The site on this target, a putative pterin-4-alpha-carbinolamine dehydratase from Flavobacteriales, posed the problem of gripping a largely polar surface. It consisted of a stretch of helix and a serine-rich loop, with a few hydrophobic side chains among charges, amides and hydroxyls. Polar groups are already well served by water, so a binder must repay the hydrogen bonds it displaces. All structures and binding changes described here were computed, not measured.

Target sequence: MNRLLSEEEVNQELKKISSSWNIKSKFLERQFVFKNFNDAFNFMKLVSVKCEDLNHHPKWTNVYNKVSVELYTHDLDGLTKKDFELCSFMDETFDKN

Starting nanobody (VHH), 125 residues: QVQLQESGGGLVQAGGSLRLSCAASGRTSSINAYGWYRQAPGKEREFVATINSKDITRYADSVKGRFTISRDNAKNTVYLQMNSLKPEDTAVYYCAAMTKKLRYILRNQEAYNYWGQGTQVTVSS

In silico complex, binder last:
């Protein structure tokens, strides 16, 4: 069930993901920096498969070797487990490379 | 106004442990979160750990599982227990406090409006 997380639940989820994630306004955000463009693009390609599986997609921007990500659940106007699932997957994908 | 004073720094061998203390004085009832930051020579100050008034904690990836932040409200003191120390942990460690009440634990340095003078931690191999 995809539902809004309470403040306490969000703080518990924050403990489980990389400290590089932060909350700005209402969005989870992190910037990933890669060695080159190919690595950045491949990261986005791998993550895109997970996004389709979850039917949940980030707002993100790629500039050369950098990928800036914002996560938020618009239809519920807040943060949900799906946002944190994508955070975890992005963290794991980044750490493997 | 809040004053913060760090203590407990020193020289320790790799693999060793050290416990930092930060004593808060002044308007301590206004403190909503404490943080530990560190700065190595020639590097920018970086986040280490934070704890809020509900004892919710967050750690930098580089210290998770090795460092523990805790606090004692009765003594207005925050602690950083540092285990399995590595040479790369060498830095000046700063205690910080935030008086703004925020919904979420933040690592953002700019949210902390009070800072201590720092205590040197040196880890030799």

Numbering ran sequentially along each chain, not by an antibody scheme. In the starting model, binder CDR3 residues R103 to N108 ran from target E7, V10 and N11 on the helix to the loop at S19 to I23. In CDR2, I56 lay against target N11 and R58 reached the loop. Framework residues F47, D61 and K64 met target I17 to S19. Each variant was built on the best design so far, the incumbent, and compared with it.

## Variant 1: N108G

Taken alone, the N108G variant was predicted to bind less tightly than the incumbent. In CDR3, N108 had hydrogen-bonded to target N22, and the glycine variant could not be placed reliably. Losing the amide or loosening the loop could have been responsible. The starting design remained the incumbent.

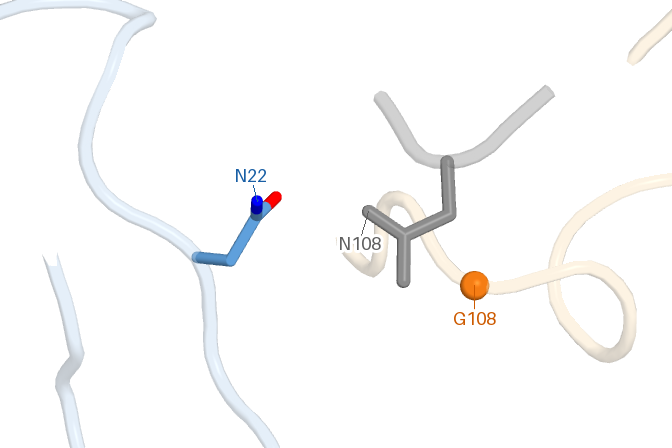
N108G beside target N22, with the old side chain in gray, the new residue in orange and the target in blue. In every panel, a dashed line is a polar contact in that particular model; the text follows the consensus of the predictions, so the two can differ.

## Variant 2: R103S

Variant R103S behaved as a compromised binder in the prediction. R103 in CDR3 had rested against target E7 and formed a salt bridge with it, while its backbone hydrogen-bonded to target N11. Serine gave no dependable binding geometry, plausibly because it has neither the reach nor the charge to pair with the glutamate. The edit was dropped.

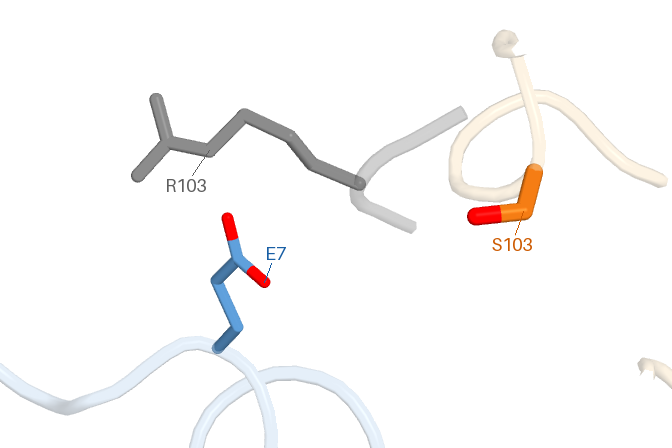
R103S near target E7, with the variant laid onto the incumbent's pose.

## Variant 3: L106M

Under L106M, the computed affinity moved downward. L106 in CDR3 had leaned on target N22, whereas the placement of the methionine variant was uncertain. Methionine is longer, unbranched and more flexible, and may have fitted this spot less well. Leucine stayed.

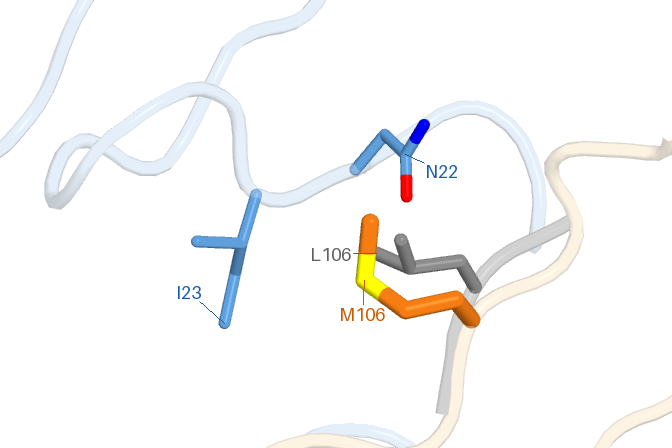
L106M beside target N22 and I23.

## Variant 4: Y104R

With Y104R, predicted binding weakened. The CDR3 tyrosine had lain across target E7, V10 and I23, spanning helix and loop. Arginine yielded no trustworthy complex despite the nearby glutamate, which suggested that a flexible cation was a poor substitute for a ring over the two aliphatic side chains. The edit was set aside.

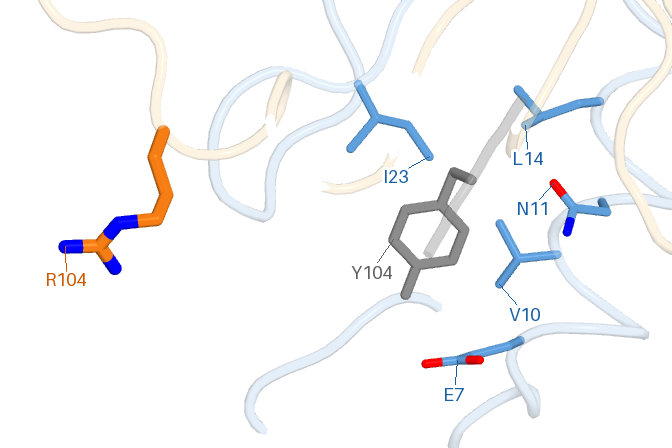
Y104R overlaid on the incumbent's pose, among target E7, V10, N11, L14 and I23.

## Variant 5: N108S

Against the target, N108S made for a worse predicted binder. It replaced the amide that had hydrogen-bonded to target N22, and the resulting arrangement was unresolved. Serine can also form hydrogen bonds, but its shorter side chain may not have spanned the gap. Asparagine was retained.

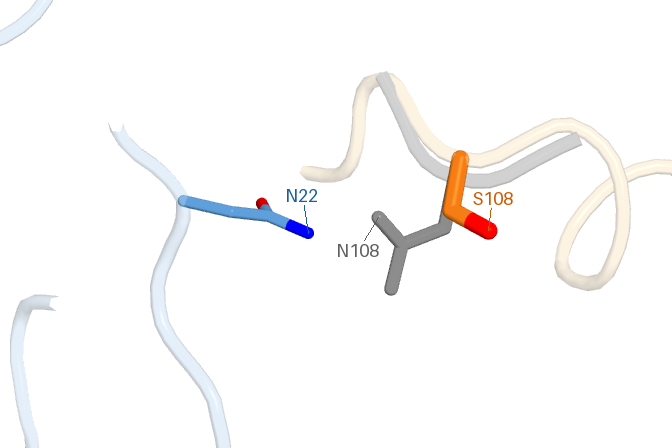
N108S near target N22, superposed on the incumbent's pose.

## Variant 6: I105G

On its own, I105G was expected to loosen binding. I105 in CDR3 had both packed against target N11 and hydrogen-bonded to it through the backbone. Glycine could in principle keep that bond, but the variant had no reliable placement, perhaps because a branched side chain had helped hold the backbone in shape. The incumbent stood.

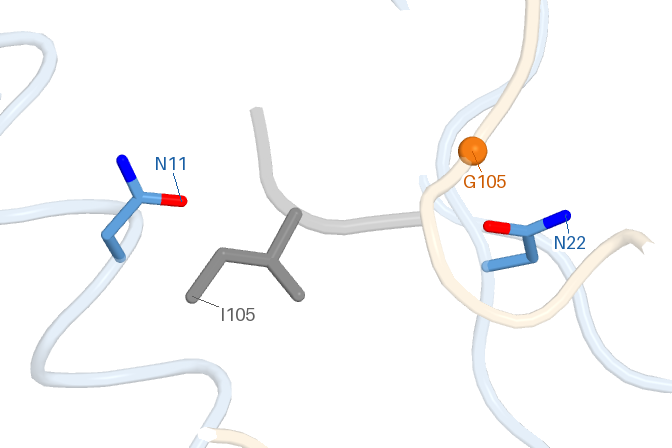
I105G laid onto the incumbent's pose, with target N11 and N22.

## Variant 7: Y59H

Variant Y59H behaved as an improved binder in the model. At this CDR2 position, tyrosine and histidine alike only grazed target S19, and elsewhere binder R107 stopped packing against target S20. These contacts did not explain the gain. Y59H was carried forward into a new incumbent.

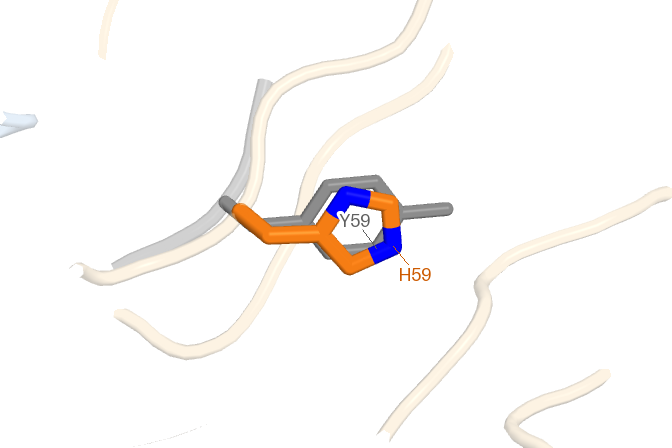
Y59H, with no target residue close enough to be drawn.

## Variant 8: Y104H

Under Y104H, the modelled affinity fell sharply. Tyrosine had covered target E7, V10 and I23, and with histidine the binder could not be positioned with confidence. Aromaticity alone seemed insufficient, since the smaller, more polar imidazole probably offered less surface to this patch. The edit was discarded.

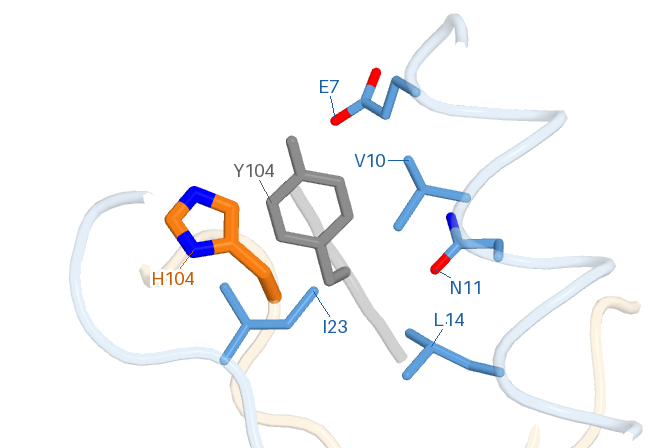
Y104H superposed on the incumbent's pose, with target E7, V10, N11, L14 and I23.

## Variant 9: R107P

With R107P, predicted binding improved. The CDR3 arginine had hydrogen-bonded to the backbone of target S19, which proline merely brushed, and binder R58 also lost its packing against that serine. The gain therefore had no evident source in the contacts, although proline restricts the backbone and may have steadied the loop in its bound shape. R107P joined Y59H in the incumbent.

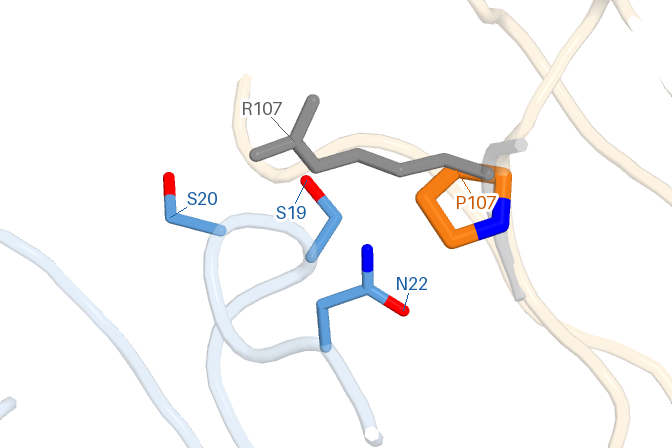
R107P beside target S19, S20 and N22.

## Variant 10: K54S

Against the target, K54S made for an essentially unchanged binder in the prediction. Neither lysine nor serine at this CDR2 position kept up a contact with the target, so the positive charge apparently contributed little. The incumbent kept K54.

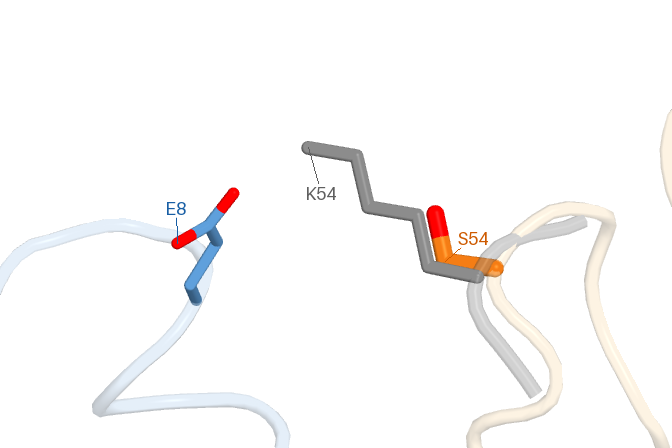
K54S with target E8.

## Variant 11: Y104S

Taken alone, the Y104S variant was predicted to bind far less tightly than the incumbent. Serine kept a hydroxyl but removed the ring that had rested on target E7, V10 and I23, and no dependable complex emerged. A hydroxyl so close to the backbone presumably could not stand in for that packing. Tyrosine stayed.

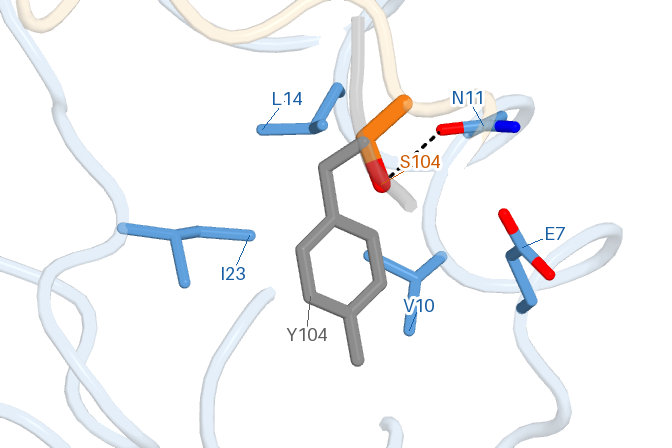
Y104S among target E7, V10, N11, L14 and I23.

## Variant 12: N52S

Variant N52S behaved as a weaker binder in the calculation. N52 in CDR2 had only skimmed target N11, and serine made no persistent contact. Binder R58 also lost its hydrogen bond to the backbone of target W21, and binder I105 its packing against N11. The asparagine may thus have helped position other interface residues, and it was retained.

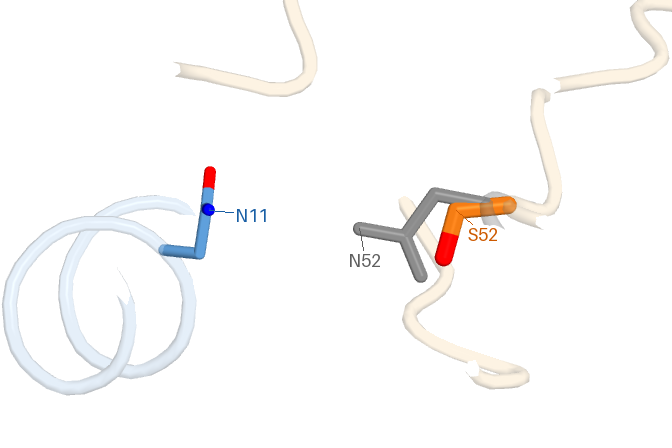
N52S near target N11.

## Variant 13: I56N

Under I56N, the predicted affinity moved upward. The CDR2 isoleucine had sat against target N11 and K15. Asparagine kept the N11 packing and formed hydrogen bonds to target E8 and Q12, so an amide seemed to suit this polar helix face better than a hydrocarbon did. The incumbent became Y59H+R107P+I56N.

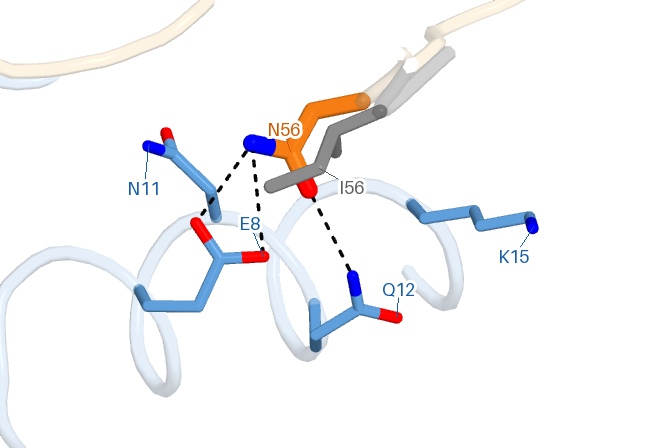
I56N with target E8, N11, Q12 and K15.

## Variant 14: N108Y

With N108Y, computed binding weakened greatly. The asparagine's hydrogen bond to target N22 gave way to a glancing contact from tyrosine. Together with the glycine and serine results, this suggested that the position depended on the size and geometry of the amide. The edit was not kept.

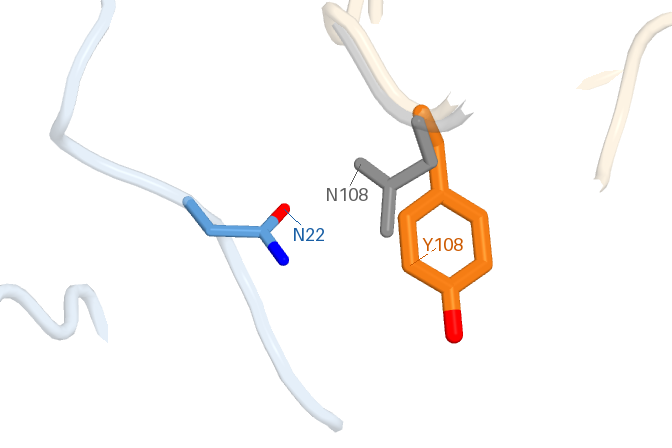
N108Y beside target N22.

## Variant 15: R58W

Against the target, R58W made for a much worse predicted binder. In the incumbent, this CDR2 arginine hydrogen-bonded to the backbone of target L14, S18 and W21 and lay against L14. The tryptophan variant had no reliable orientation. A guanidinium can donate to several carbonyls at once, which a bulky indole with a single donor probably could not reproduce. R58 stayed.

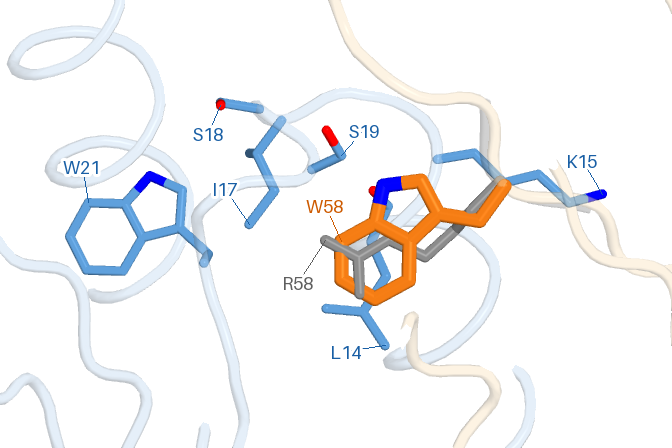
R58W among target L14, K15, I17, S18, S19 and W21.

## Variant 16: Y104L

By itself, Y104L was expected to make binding much looser. Leucine still met target E7 and V10 but no longer reached I23. Elsewhere, binder R103 traded its packing against target E7 for a backbone hydrogen bond, and binder I105 gained contact with target L14 and K15. Binder N56 lost its packing against target N11, and binder K64 its bond to the target I17 backbone. The shorter side chain appeared to shift the wider interface, and the edit was dropped.

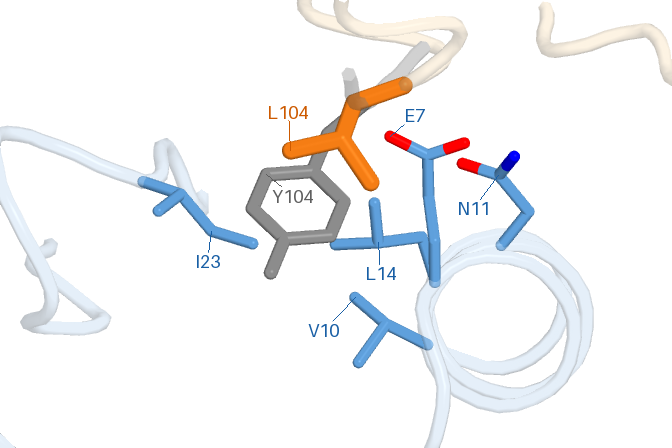
Y104L with target E7, V10, N11, L14 and I23.

## Variant 17: L106T

Variant L106T behaved as a stronger binder in the prediction. In this incumbent, leucine rested against target I23. Threonine instead hydrogen-bonded to target N22, while binder N108 lost its own bond to that residue. A compact, branched side chain with a hydroxyl may have been the better partner for this polar loop. L106T was carried forward.

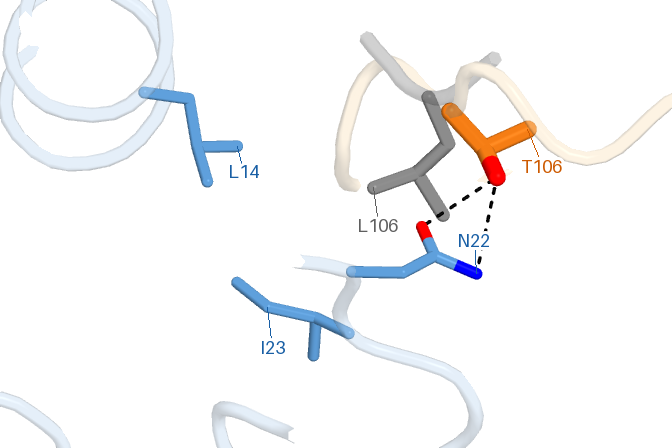
L106T beside target L14, N22 and I23.

## Variant 18: I105F

Under I105F, the computed affinity dropped steeply. Isoleucine had held target N11 through a backbone hydrogen bond, whereas phenylalanine packed against N11 without that bond. As glycine had also fared poorly, a branched side chain of moderate size may have been what kept the backbone aligned. Isoleucine was retained.

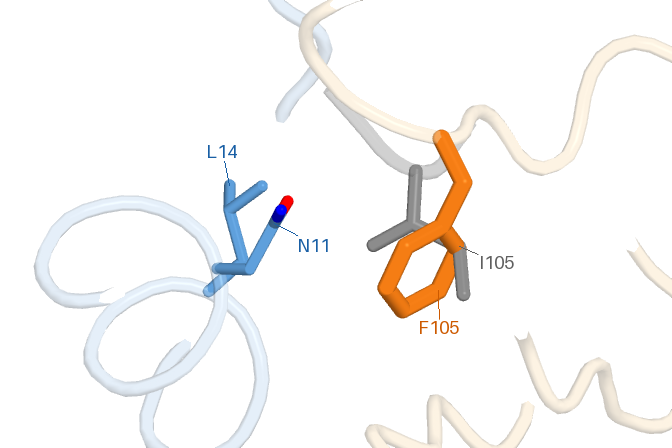
I105F near target N11 and L14.

## Variant 19: Y104N

With Y104N, predicted binding weakened severely. Tyrosine had still spanned target E7, V10 and I23, and the asparagine variant could not be placed with any certainty. A short polar amide was probably unable to cover this partly hydrophobic patch. The incumbent was unchanged.

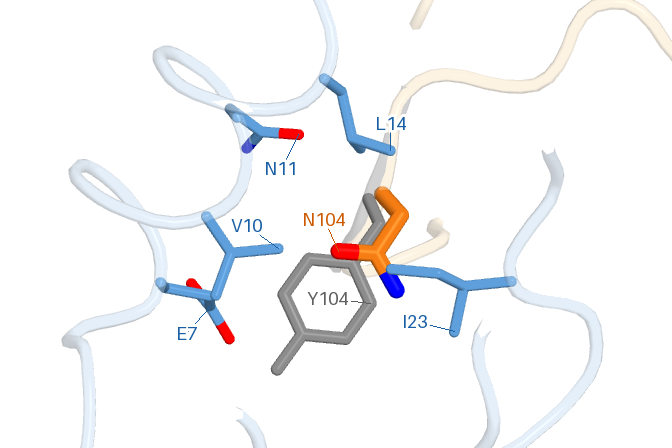
Y104N laid onto the incumbent's pose, among target E7, V10, N11, L14 and I23.

## The top-ranked design

The best of the series was I56N+Y59H+L106T+R107P. It was predicted to bind far better than the starting design, and its interface was modelled with confidence.

Final sequence: QVQLQESGGGLVQAGGSLRLSCAASGRTSSINAYGWYRQAPGKEREFVATINSKDNTRHADSVKGRFTISRDNAKNTVYLQMNSLKPEDTAVYYCAAMTKKLRYITPNQEAYNYWGQGTQVTVSS

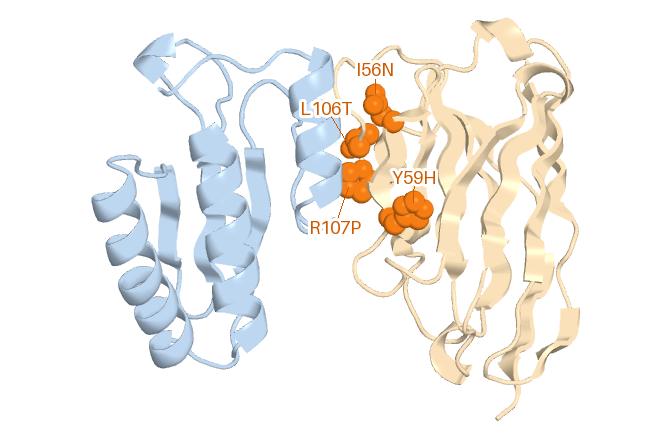
The whole final complex, with the target in pale blue, the binder in pale orange and the side chains that differ from the start as orange spheres.

## What this target asked of a binder

The predictions favored a large aromatic side chain set among well-placed polar groups. Binder Y104 covered target E7, V10 and I23, and none of the charged, polar, smaller aromatic or aliphatic replacements matched it. Arginine was preferred at binder position 103, for the salt bridge to target E7, and at 58, for hydrogen bonds to the backbone of target S18 and W21. Isoleucine was preferred at 105, where the binder's backbone bonded to target N11. Framework F47, D61 and K64 also held the target loop, though they were never varied.

Around these positions, the predictions favored compact side chains: asparagine at binder position 56 against target N11, and threonine at 106 and proline at 107 against target N22. The hydrogen bonds from N56 to target E8 and Q12 were absent from the final model, so they remained a tentative explanation. Histidine at binder position 59 helped for no visible reason. Asparagine was also preferred at 52 and 108, although 108 was varied only before T106 took over the bond to target N22.

The changes to avoid, by these predictions, were replacing Y104, shortening N52 or R103, putting glycine at 105 or 108, serine at 108 or methionine at 106, and introducing large rings at 58, 105 or 108.